Substitutions in a minibinder for an Lrp/AsnC regulator

The target is an archaeal Lrp/AsnC family transcriptional regulator.

Target sequence: MQAFVLIGTEVGAEKEVLEELKRIESVKEAYIVYGIYDLLAKVIVKDTEELKNIVSNKIRQIERVRSTLTMIVAEGFTR

Starting binder sequence: GRLDIDLYVYGSNEKARKFMRRVVKLIEKLLRAFKRRGRLTKEELEEFARKVREVAKELGIEEYEVEIDEDDEGVSITIEAEVSDNQ

Here is the predicted structure of the unmutated complex.
Amino acid sequence: MQAFVLIGTEVGAEKEVLEELKRIESVKEAYIVYGIYDLLAKVIVKDTEELKNIVSNKIRQIERVRSTLTMIVAEGFTR
Amino acid sequence: GRLDIDLYVYGSNEKARKFMRRVVKLIEKLLRAFKRRGRLTKEELEEFARKVREVAKELGIEEYEVEIDEDDEGVSITIEAEVSDNQ
């Protein structure tokens, strides 16, 4: 299953958070973006239980992360 | 404080998409308030939960849950909806 996590950080912490996201195996893509959120991460896991674990115990434990919004992918494709 | 939101919508039909769109707008409003003030009041959280439940009822979604937990570190919100044809 796939999910996207929108991440809000402390001002100026975007690059630090991006480096921490690289260390999480289930995070397959991550980007610094402009807008109300500061980063976008794509997570690939087996099920919702693993998703909740990765988000709660790894992504949310990153220093200077202030907010997250996790959304499960309903439909999509990649080239 | 922190604000962490889990939006777990199971289903890809039109009902699920409408629920997602409406709830995301509510989330954005809540996030803007959080970014402005660094915290949310109990009244704001209760109103948010009420509005999410109202959207579910308006769309005829029977299997849903909205949980809000507050602690010393911040606020955690979980929204789950199972929008399937066999309900």
């Amino acid at each position: 299953m796939q999910a996207f996590v929108l991440i809000g950080t402390e001002v100026g912490a975007e690059k630090e958070v991006l480096e921490e996201l690289k260390r999480i195996e289930s995070v397959k893509e991550a980007y610094i973006v402009y807008g109300i959120y500061d980063l976008l991460a794509k997570v690939i896991v087996k099920d919702t239980e693993e998703l909740k674990n990765i988000v709660s115990n790894k992504i949310r434990q990153i220093e200077r992360v202030r907010s997250t919004l996790t959304m499960i992918v309903a439909e999509g494709f990649t080239r | 404080g922190r604000l962490d939101i889990d939006l777990y919508v199971y289903g890809s039909n039109e009902k699920a998409r409408k629920f997602m769109r409406r709830v995301v707008k509510l989330i954005e409003k809540l996030l803007r308030a959080f970014k402005r003030r660094g915290r949310l009041t109990k009244e704001e959280l209760e109103e948010f939960a009420r509005k999410v439940r109202e959207v579910a009822k308006e769309l005829g979604i029977e299997e849903y849950e909205v949980e809000i937990d507050e602690d010393d570190e911040g606020v955690s919100i979980t929204i789950e909806a199972e929008v399937s044809d066999n309900q």

All structures and changes in binding here are computed predictions, not measurements.

The starting binder is our first reference. On its first strand, Y10 hydrogen-bonds to target T48 and rests against I72. Does Y to D at position 10 leave the target bound more firmly in the model?

Prediction: No, far less firmly. D10 finds no lasting partner, and binder L7 and M20 lose contact with target M71. A short, charged side chain is probably a poor cover for I72.

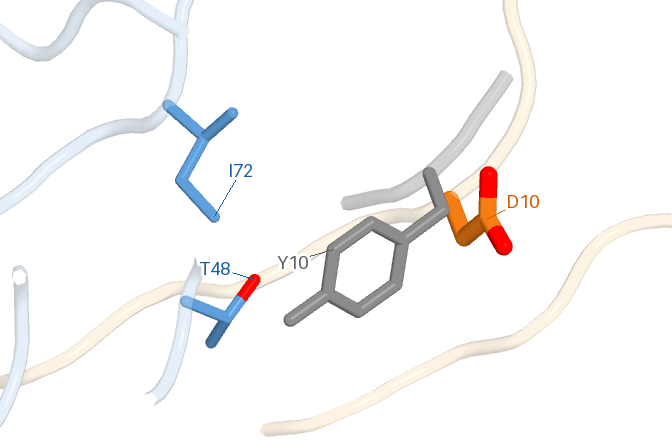
Y to D at position 10 near target T48 and I72, with the old side chain gray, the new one orange and target residues blue. The close-ups each come from a single predicted structure, whose polar contacts are dashed; the text follows the consensus of the predictions, so the two can differ.

Binder L7 lies against target M71, and binder Y8 against target K52, T70 and I72. What would you anticipate from L to M at position 7 with Y to W at position 8?

Prediction: A decline. M7 keeps the backbone bond to target T70 but trades M71 for L69, while W8 adds target L51. Losing M71 may matter, though either substitution could be responsible.

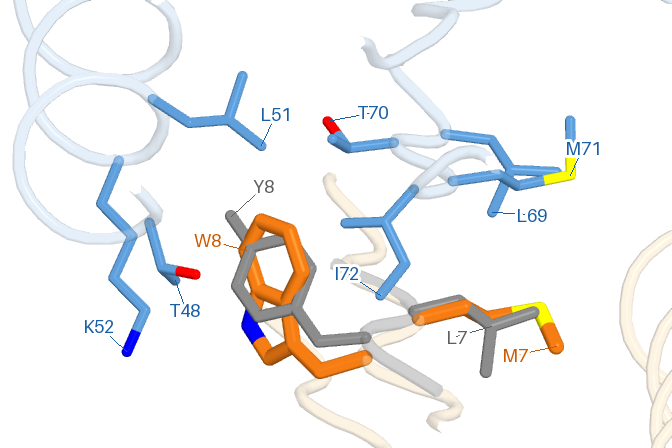
L to M at position 7 and Y to W at position 8, near target L51, K52 and L69 through I72.

In the binder's first helix, M20 also touches target M71. Is predicted binding preserved, improved or reduced following M to G at position 20?

Prediction: Preserved. G20 has no steady contact, suggesting that the methionine adds little overall. The reference stays.

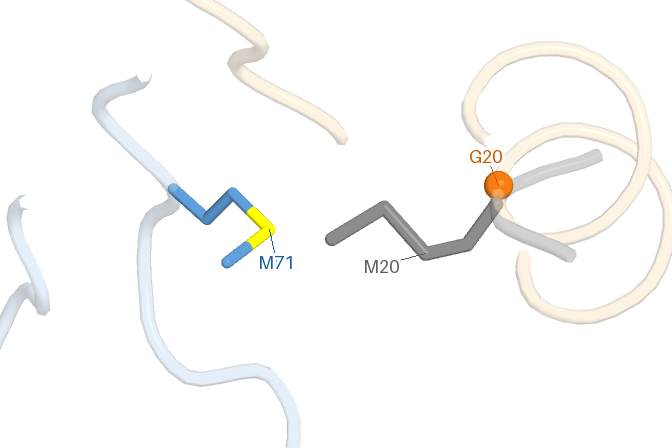
M to G at position 20, near target M71.

Return to binder Y10 and its target partners, T48 and I72. Is modelled binding worse or better with Y to T at position 10?

Prediction: Much worse. T10 holds neither partner. Threonine has a hydroxyl too, but apparently lacks the ring's reach and surface.

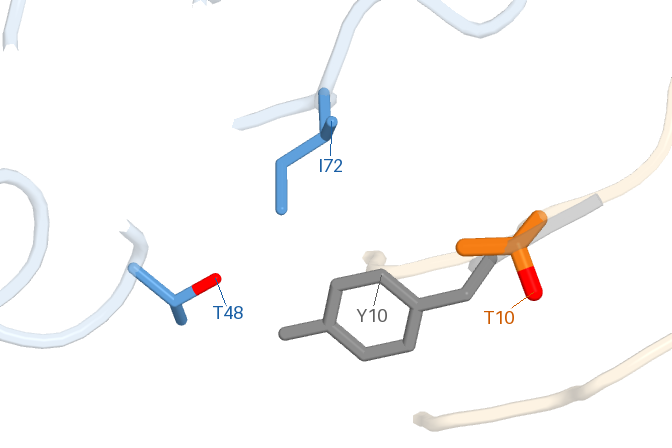
Y to T at position 10, near target T48 and I72.

Binder I5 pairs its backbone with target T68 and T70 and leans on L69. Suppose you are considering ordering I to W at position 5. Should it bind better or worse than the reference?

Prediction: Worse; binding drops sharply. W5 keeps those contacts, and binder L7 gains target L69, so the contacts do not explain the drop. Crowding by the large ring is one possibility.

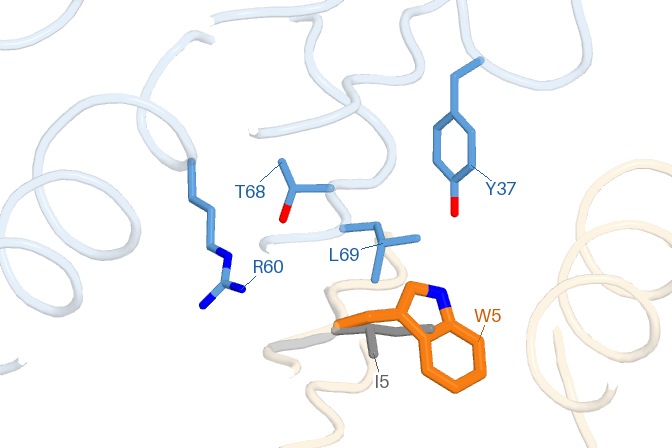
I to W at position 5, near target Y37, R60, T68 and L69.

Consider binder M20 again, resting on target M71. Do you expect a firmer hold after M to Q at position 20?

Prediction: Yes, firmer, and this variant becomes the reference. Q20 only grazes target M71, so no added contact accounts for the gain. Perhaps a polar side chain suits this edge of the interface.

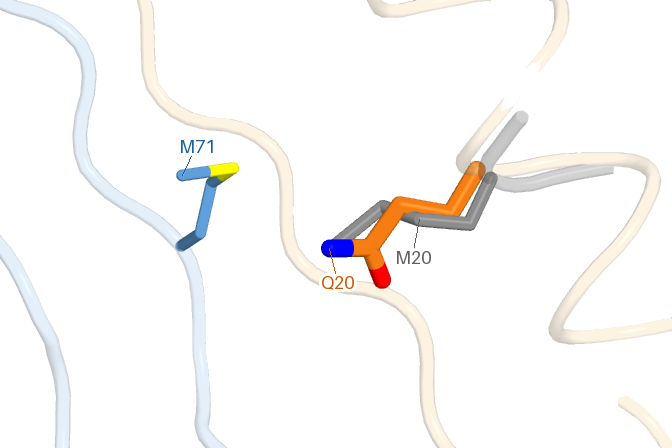
M to Q at position 20, near target M71.

Binder R2 hydrogen-bonds to the backbones of target R60 and V65, despite R60's like charge, and binder K35 to that of target I36. What would you anticipate from R to E at position 2 with K to E at position 35?

Prediction: A decline. E2 forms a salt bridge and a backbone bond with target R66, while E35 hardly reaches I36. Glutamate side chains cannot donate hydrogen bonds to backbone carbonyls, a plausible cost at either position.

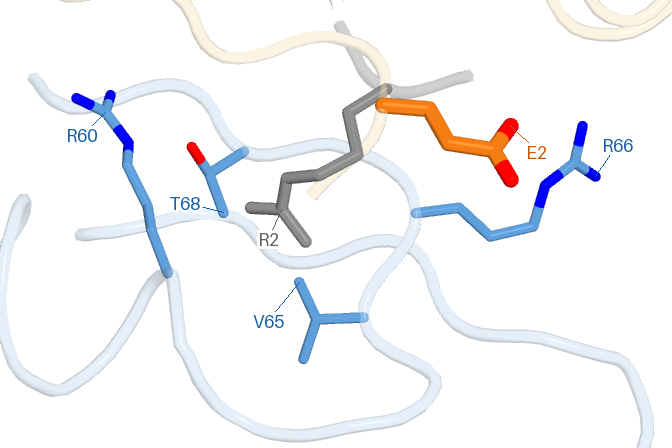
R to E at position 2, near target R60, V65, R66 and T68.

Binder I5 touches target L69, and its backbone now bonds to R60 as well as T68 and T70. Is computed binding preserved, improved or reduced following I to V at position 5?

Prediction: Preserved. V5 retains these contacts, although binder Y10 loses its bond to target T48. A smaller branched side chain seems sufficient. The reference is unchanged.

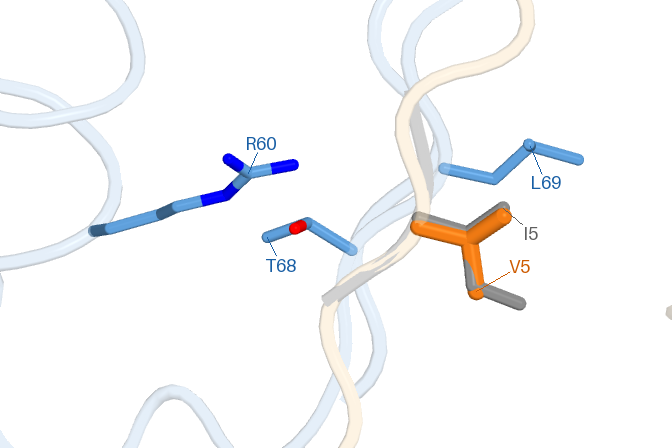
I to V at position 5, near target R60, T68 and L69.

Binder D6 forms a salt bridge with target R60 and a hydrogen bond with T70. Is predicted binding worse or better with D to E at position 6?

Prediction: Worse. E6 touches T70 but makes neither bond, and binder R2 and I5 lose their respective links to target V65 and R60. The charge is the same, so the extra length probably spoils the geometry.

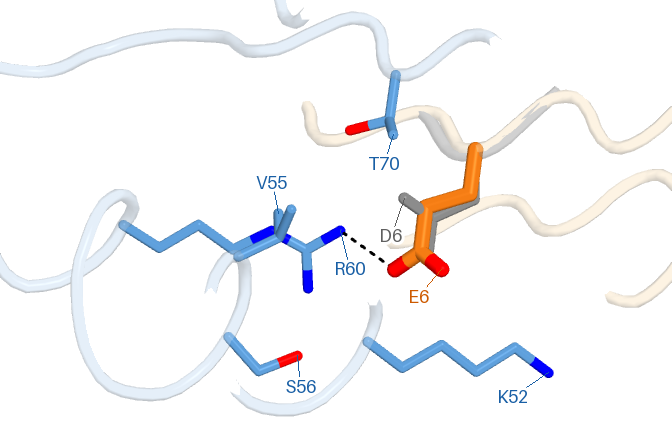
D to E at position 6, near target K52, R60 and T70.

Now imagine ordering D to L at position 6, replacing that same partner of target R60 and T70. Would you expect better or worse binding?

Prediction: Far worse. L6 lies against target K52 and T70 without either polar bond, and binder D4 and I5 lose hydrogen bonds. New contacts, binder F34 with target R66 and binder D71 with target R60, apparently cannot replace the aspartate's network.

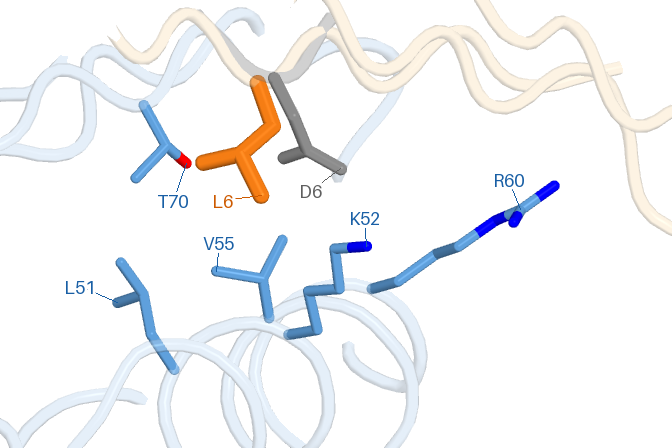
D to L at position 6, near target K52, R60 and T70.

Binder R17, on the first helix, pairs with target E75 in the starting design but has no stable partner in the reference. Does R to N at position 17 make the modelled hold firmer?

Prediction: No, about as firm. N17 also stays free of the target, so this position seems to matter little. The reference keeps R17.

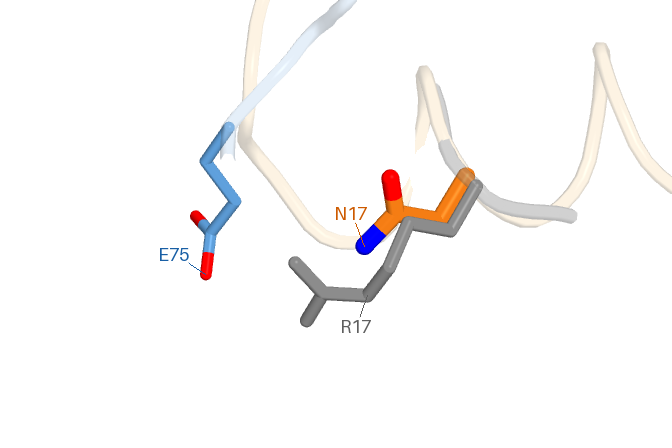
R to N at position 17, with target E75.

Binder L7 bonds to the backbone of target T70 and covers M71. What would you anticipate from L to S at position 7?

Prediction: A steep decline. S7 keeps the backbone bond but loses M71, suggesting that strand pairing here needs hydrophobic support.

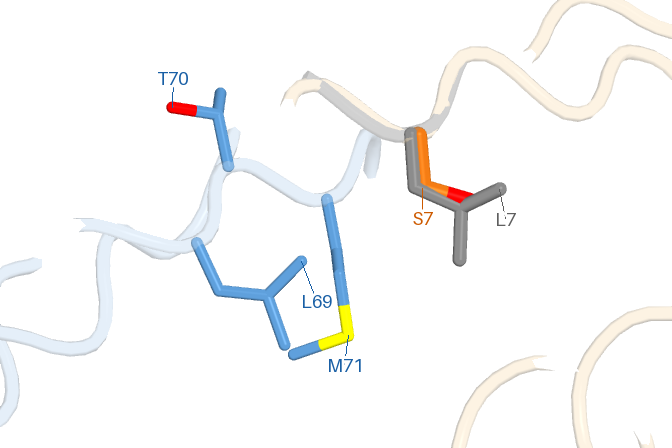
L to S at position 7, near target L69, T70 and M71.

Binder I5 sits against target L69, while E28, on the binder's first helix, just brushes target I36 and Y37. Is predicted binding preserved, improved or reduced following I to V at position 5 with E to F at position 28?

Prediction: Improved, and both substitutions enter the reference. V5 keeps the existing contacts, F28 settles against target Y37, and binder R2 gains target R66. Since V5 alone changes little, the credit probably goes to F28, whose ring suits a patch of aromatic and aliphatic side chains.

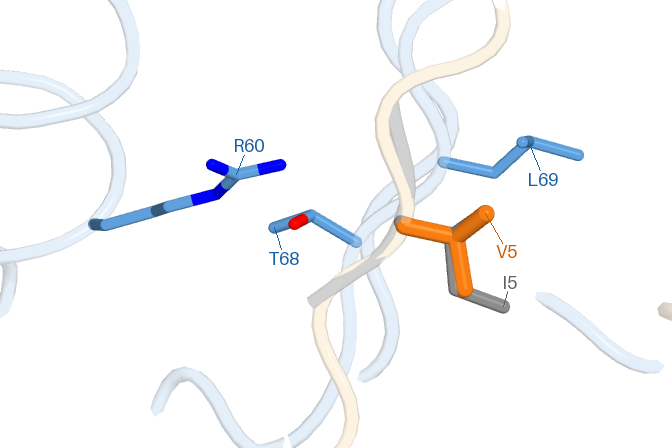
I to V at position 5 in the paired variant, near target R60, T68 and L69.

One helical turn along, binder L31 rests on target I36 and Y37. Is computed binding worse or better with L to T at position 31?

Prediction: Better, and this becomes the reference. T31 keeps both contacts and hydrogen-bonds to Y37. Binder F28 reaches target L6 and binder K35 closes onto target I36, though binder R2 leaves target R66. The new bond and a closer-fitting helix may both contribute.

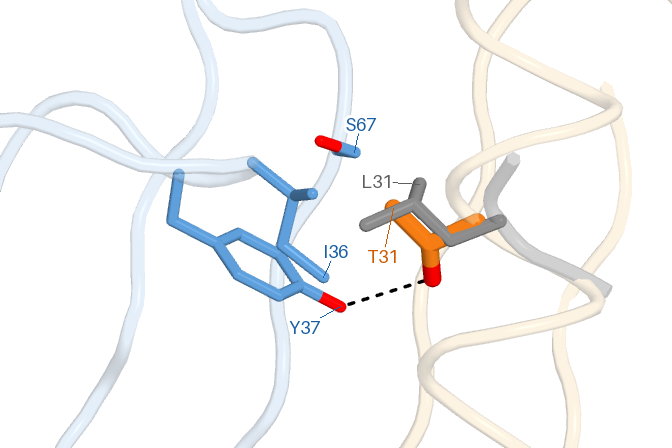
L to T at position 31, near target I36, Y37 and S67.

Binder D4 makes a salt bridge with target R60 and a hydrogen bond with T68, while binder Y8 touches target K52 and I72. If you order D to E at position 4 with Y to T at position 8, should you expect better or worse binding?

Prediction: Much worse. E4 keeps R60 but trades T68 for target V55 and S56, and T8 retains only I72. Despite new contacts from binder R2 and K35, binder D6 loses its bridge to target R60 and binder L7 loses target M71. Either substitution may be unsettling the strand.

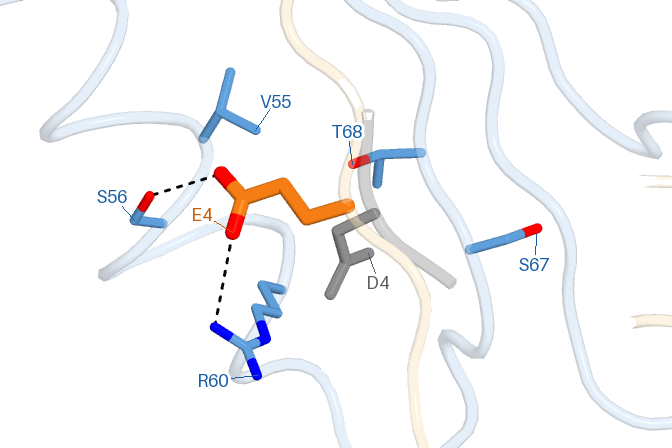
D to E at position 4, near target V55, S56, R60 and T68.

Binder Y8 lies on target K52 and I72, and binder Y10 meets target T48 and I72. Does Y to L at position 8 with Y to F at position 10 give a firmer predicted hold?

Prediction: No, about as firm, and the reference stands. L8 merely skims target T48, L51, K52 and I72, while F10 keeps I72 without the T48 bond. At position 10, the ring likely matters more than the hydroxyl.

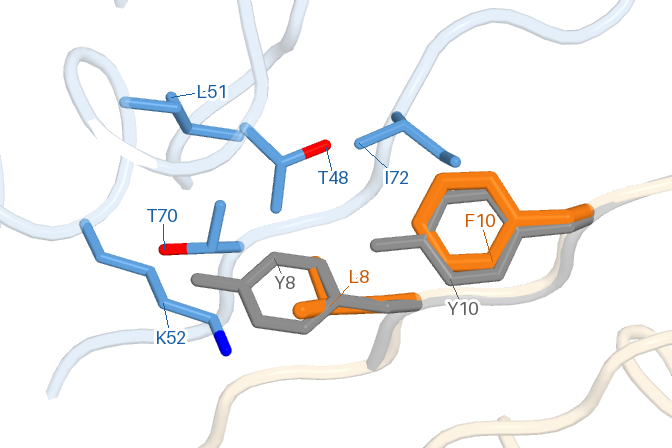
Y to L at position 8 and Y to F at position 10, near target T48, L51, K52 and I72.

The best design carries V5, Q20, F28 and T31 and is predicted to bind far better than the start: GRLDVDLYVYGSNEKARKFQRRVVKLIFKLTRAFKRRGRLTKEELEEFARKVREVAKELGIEEYEVEIDEDDEGVSITIEAEVSDNQ

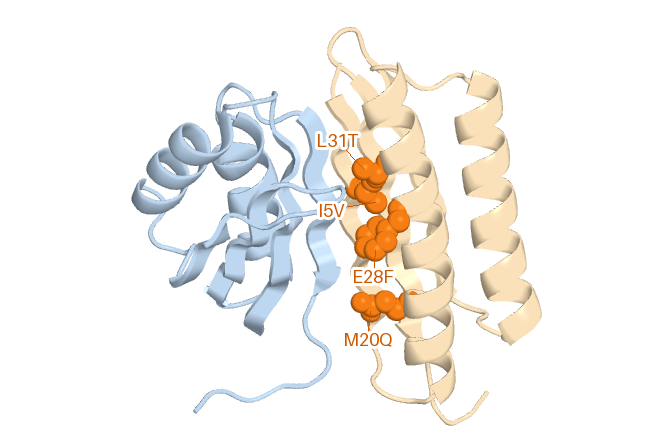
The final complex, with the target pale blue, the binder pale orange and the substituted side chains as orange spheres.

What, then, does this target want? The predictions favor a binder strand whose positions 3, 5 and 7 pair with the backbone of target R66, T68 and T70. Along the binder strand they favor valine or isoleucine at 5 against target L69, aspartate at 6 for target R60 and T70, leucine at 7 over target M71, and an aromatic ring at 10 over target I72. On the binder helix they favor glutamine at 20, with phenylalanine at 28 and threonine at 31 facing target I36 and Y37.

Keeping binder R2, D4 and K35, and tyrosine or leucine at 8, looks prudent, though that evidence comes from paired substitutions. The predictions argue against great bulk at 5, a longer or nonpolar side chain at 6, and small polar residues at 7 or 10.